User: The target is a bacterial winged helix-turn-helix transcriptional regulator.

Target sequence: MSAAAATFAALGEPSRLRIVELLRTGPRAVGDIADALGLRQPQVSKHLRVLGEAGLVRVRPQARRRVYSLEQDAFDDLASWLDSFQRVWETRLDALGALLESGAADLPTDLPTDLPTDLPPSPPAQPGATSPTQET

Starting minibinder: SLEAKRERLKERLLRSFQKYASVFERYVDRTGDADLAADAVIRLMPNRDIFYLLARLVDDDEDEFYRALKDRADSPAKRFFADAFFRSLRRSR

Reply: Every structure and binding outcome here comes from prediction, and none is measured.

User: Is V23M harmful or helpful?

Reply: Neither, the predictions suggest, so the starting sequence remains the working design. In the binder's first helix, Val23 rests against target Leu93 and Leu96, and methionine meets the same pair. This hydrophobic patch seems to accept a longer side chain without rewarding it.

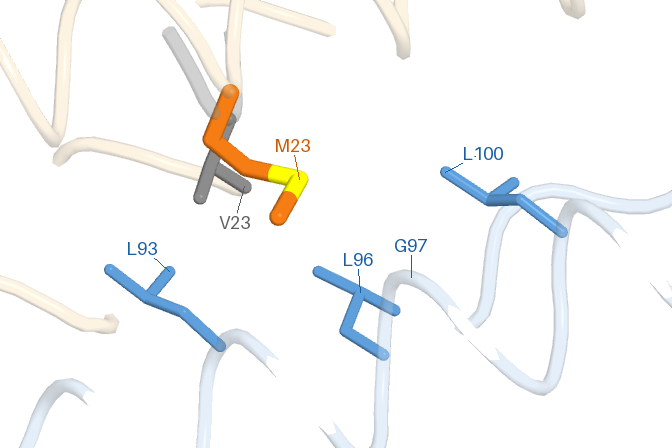
V23M near target Leu93 and Leu96, with the old side chain gray, the new one orange and target residues blue. The close-ups each come from a single predicted structure, whose polar contacts are dashed; the description keeps to bonds found in a majority of the models.

User: How does L9V alter the way the binder recognises the target?

Reply: Predicted recognition is about the same, so Leu9 stays. This first-helix leucine touches target Phe75, Leu78 and Ala79, and the shorter valine loses Leu78. Binder Arg12 gains contact with target Ala79 and Leu82, which may compensate.

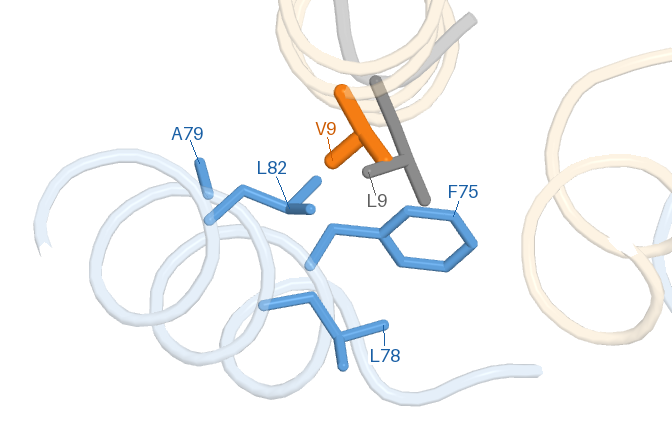
L9V beside target Phe75, Leu78, Ala79 and Leu82.

User: Comment on whether L36Y with V58D favours or disfavours binding.

Reply: The pair strongly disfavours predicted binding and is dropped. Binder Leu36, in helix two, only grazes target Leu107, as binder Val58, in helix three, does target Arg24. The variant cannot be placed reliably, so contacts explain little and neither mutation can be singled out.

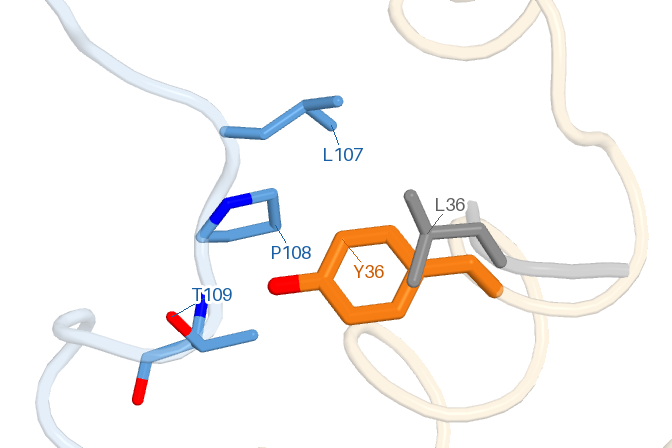
L36Y, laid onto the earlier design's pose, near target Leu107, Pro108 and Thr109.

User: Is T31M an upgrade over the working design?

Reply: No, it's a predicted downgrade, so Thr31 stays. This residue in the binder's first helix has no consistent target contact, and with methionine the binding arrangement becomes uncertain. The contacts don't reveal why.

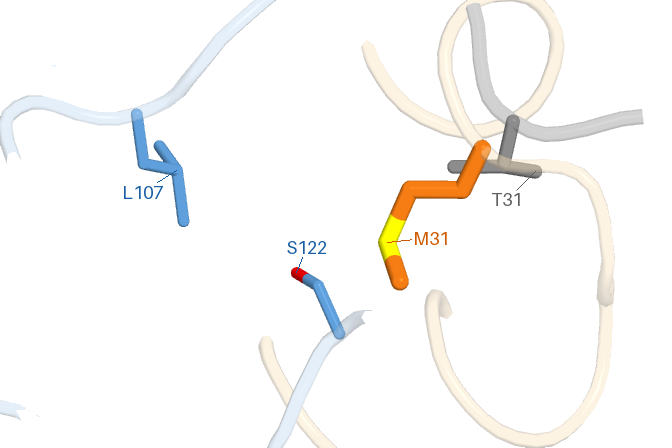
T31M with target Leu107 and Ser122.

User: Does L44P harm or help?

Reply: Neither, by prediction, and Leu44 is retained. Both residues reach target Leu111 from the binder's second helix, and the variant adds a hydrogen bond from binder Arg43 to the backbone of target Thr109. Proline often disrupts helices, but may be tolerated here because this one is ending.

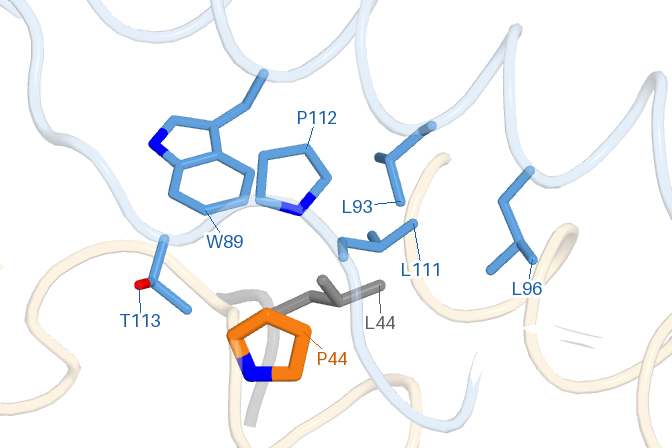
L44P among target Trp89, Leu93, Leu96 and Leu111.

User: What does K19R do to recognition?

Reply: Modelled recognition is essentially unchanged, so Lys19 stays. From the binder's first helix, lysine forms a salt bridge with target Glu90. Arginine keeps the positive charge and still lies against Glu90 but loses the bridge, suggesting that this pairing isn't decisive.

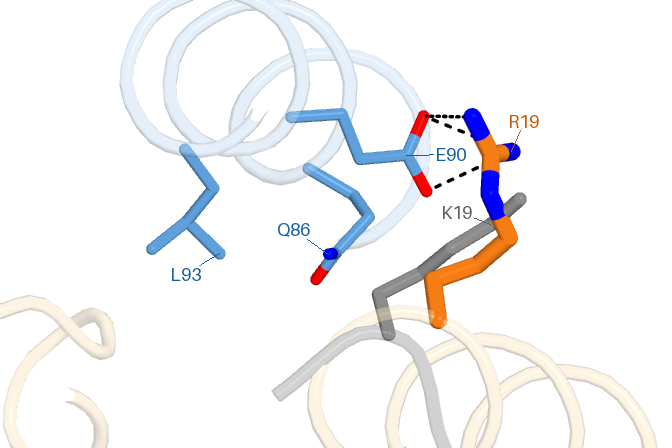
K19R near target Gln86, Glu90 and Leu93.

User: Do L2Q and L57F together favour or disfavour binding?

Reply: They are predicted to disfavour it heavily, and neither is kept. Binder Leu2, in helix one, nestles against target Leu70, Gln72 and Phe75. Binder Leu57, in helix three, also touches Phe75, and its backbone hydrogen-bonds to target Arg24. The variant has no dependable placement. Added polarity or added bulk around Phe75 could be responsible.

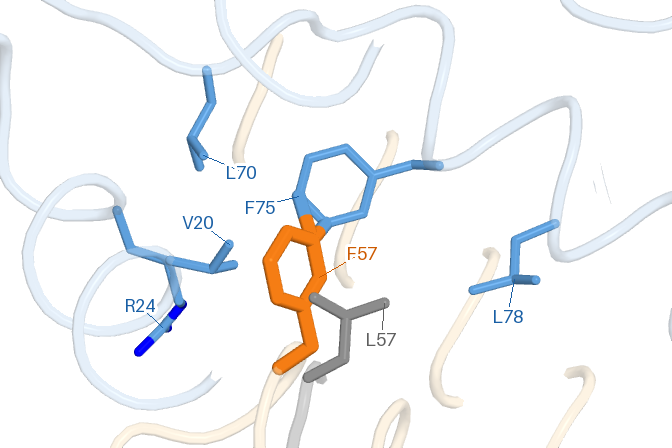
L57F with target Val20, Arg24, Leu70, Phe75 and Leu78.

User: Is Y20A with I50A an upgrade?

Reply: Yes, a large predicted upgrade, and this variant becomes the working design. In the binder's first helix, Tyr20 touches target Leu93, whereas Ala20 touches both Leu93 and Trp89. In its third helix, Ala50 keeps isoleucine's partners, target Phe8 and Trp81.

The binder shifts, bringing its Ser16 against target Trp89 and its Leu44 against target Arg92, with a hydrogen bond from the leucine's backbone. Some contacts go, including binder Leu54 with target Phe8. Smaller side chains may let the helices settle better against the target's aromatic residues, though neither mutation can take the credit alone.

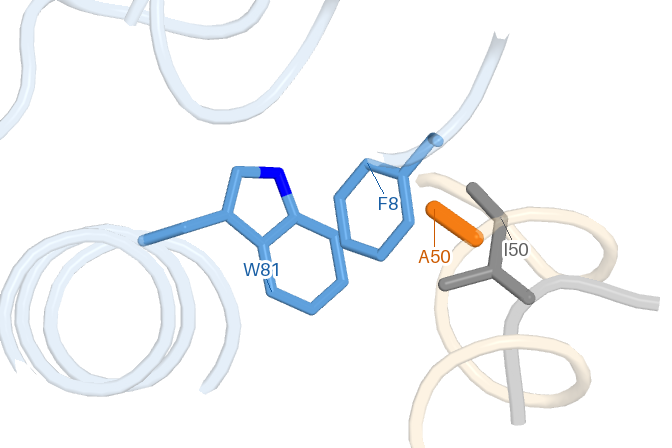
I50A beside target Phe8 and Trp81.

User: Is P46D harmful or helpful?

Reply: Very harmful, the predictions suggest, so Pro46 stays. This binder loop residue lies against target Phe85, Val88 and Trp89. Aspartate trades that packing for a backbone hydrogen bond to Trp89, and the binder shifts, separating its Ala20 from that tryptophan. A charge probably suits this nonpolar patch poorly, and proline's rigidity may also matter.

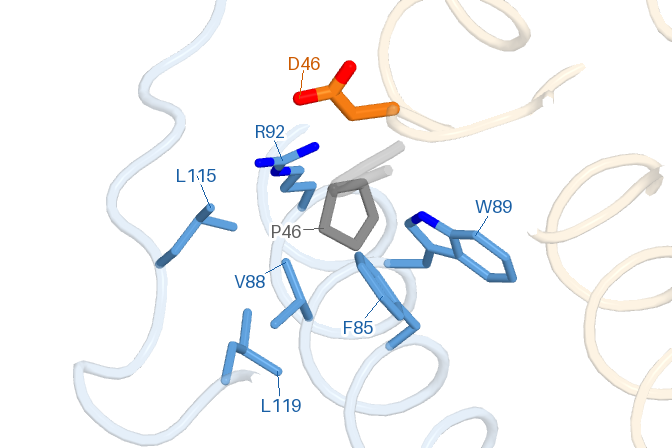
P46D near target Phe85, Val88 and Trp89.

User: How does L2T alter recognition?

Reply: Predicted recognition worsens, and Leu2 is retained. Where leucine meets target Leu70, Gln72 and Phe75, threonine only brushes Phe75. The start of the binder's first helix appears to need more hydrophobic reach than threonine offers.

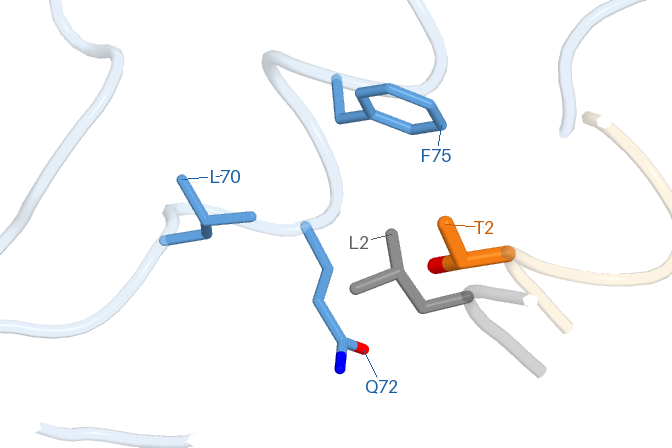
L2T beside target Leu70, Gln72 and Phe75.

User: Comment on whether L9E favours or disfavours binding.

Reply: It sharply disfavours computed binding and is discarded. Glutamate gives up leucine's contacts with target Phe75, Leu78 and Ala79 and sits near the target's negatively charged Asp83. The binder moves, and its Leu2 loses target Gln72 and Phe75. Since valine is tolerated in the starting design, hydrophobic character seems more important here than length.

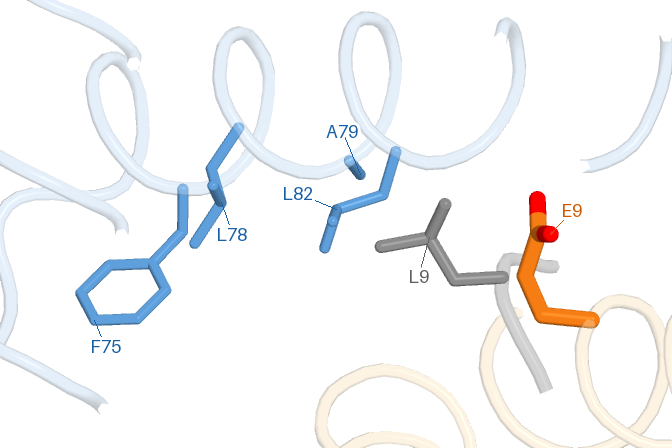
L9E with target Phe75, Leu78, Ala79 and Leu82.

User: Is L44F an upgrade over the working design?

Reply: No, it's a steep predicted downgrade, so Leu44 stays. That leucine now contacts target Arg92, Leu93 and Leu96. Phenylalanine touches target Arg92 and Pro112, but loses both leucines and the backbone hydrogen bond to Arg92. Proline's tolerance in the earlier pose suggests that the trouble is the ring's bulk, or that the shifted interface is more selective.

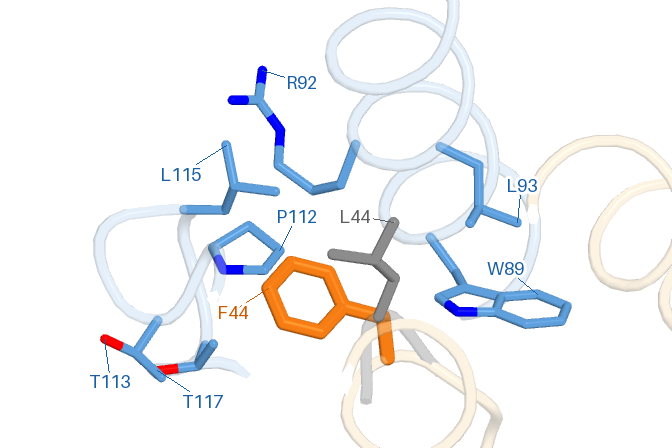
L44F among target Trp89, Arg92, Leu93 and Pro112.

User: Are M45K and R56Y together harmful or helpful?

Reply: Very harmful, according to the predictions, and both are dropped. In the binder's loop, Met45 touches target Phe85 and Trp89, while lysine keeps only Trp89. In its third helix, Tyr56 preserves arginine's contact with target Leu17 but cannot form the salt bridge to target Glu21. Either loss could contribute.

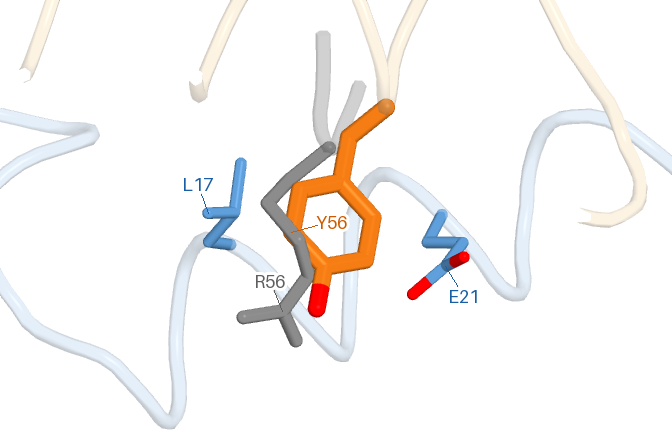
R56Y beside target Leu17 and Glu21.

User: How do R6A and F85P together alter recognition?

Reply: Modelled recognition becomes far worse, so the working design stands. Binder Arg6, in helix one, touches target Arg24 despite their like charges, and binder Phe85, in helix five, meets target Trp89. Neither replacement holds a consistent target contact, and the pose changes. Lost aromatic packing or a helix distorted by proline might outweigh any relief from repulsion, but the effects aren't separable.

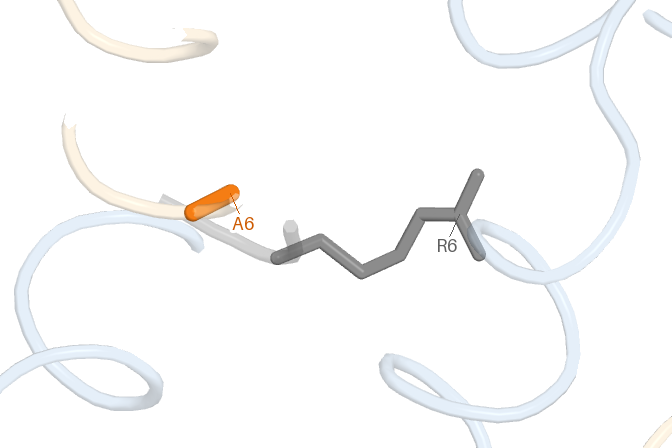
R6A, with the old binder laid onto the new pose and no target residue close enough to draw.

User: Does P46K with L54Y favour or disfavour binding?

Reply: It is expected to disfavour binding greatly and isn't carried forward. Binder Pro46 covers target Phe85, Val88 and Trp89, while binder Leu54, in helix three, meets target Leu78, Trp81 and Leu82. No trustworthy arrangement emerges for the variant. A charge replacing proline echoes P46D, but the bulkier tyrosine could also be responsible.

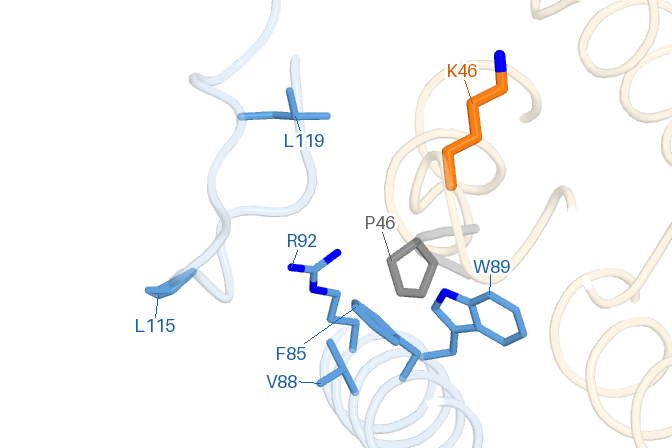
P46K near target Phe85, Val88 and Trp89.

User: Is D59F an upgrade over the working design?

Reply: Yes, it's a predicted upgrade and joins the working design. This binder loop position hydrogen-bonds to target Arg24 through its backbone with either side chain. Elsewhere, binder Arg12 gains a hydrogen bond to the backbone of target Ala79. The ring shows no new target packing, so local contacts don't explain the gain.

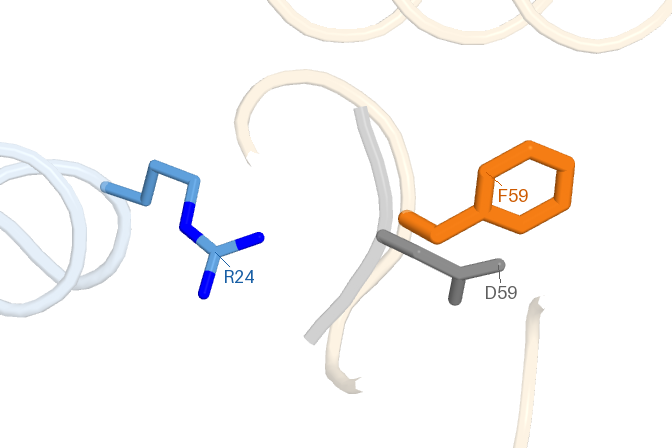
D59F beside target Arg24.

User: Which design is best overall, and what does this target want from a binder?

Reply: The best carries Y20A, I50A and D59F, with far better predicted binding than the start and a confidently modelled interface.

Final sequence: SLEAKRERLKERLLRSFQKAASVFERYVDRTGDADLAADAVIRLMPNRDAFYLLARLVFDDEDEFYRALKDRADSPAKRFFADAFFRSLRRSR

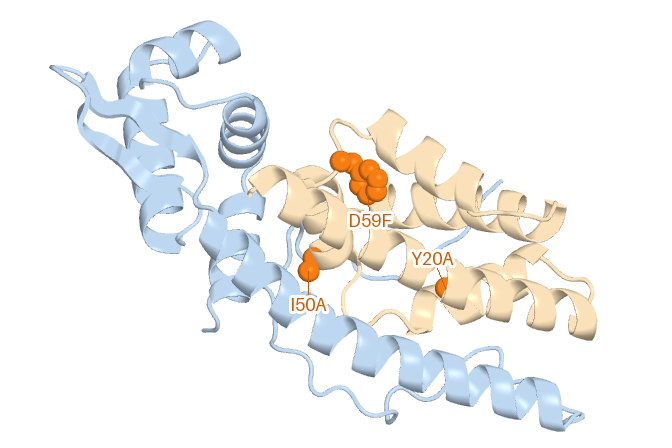
The whole final complex, with the target pale blue, the binder pale orange and side chains that differ from the start as orange spheres.

The predictions favour hydrophobic side chains sized to fit the target's nonpolar surface. On the binder, that means Leu2 and leucine or valine at position 9 near target Phe75 and Ala79, valine or methionine at position 23 against target Leu93 and Leu96, and Leu44 and Pro46 along the target helix bearing Trp89. Small Ala20 and Ala50 are favoured as a pair, and Phe59 for unclear reasons.

Binder Met45, Leu54 and Phe85 add hydrophobic contacts, while binder Lys5, Arg12 and Arg56 form salt bridges with target Asp76, Asp83 and Glu21 respectively, though no variant isolates their contributions. The predictions argue against acidic residues at binder positions 9 and 46, a short polar residue at position 2, and a bulky ring at position 44.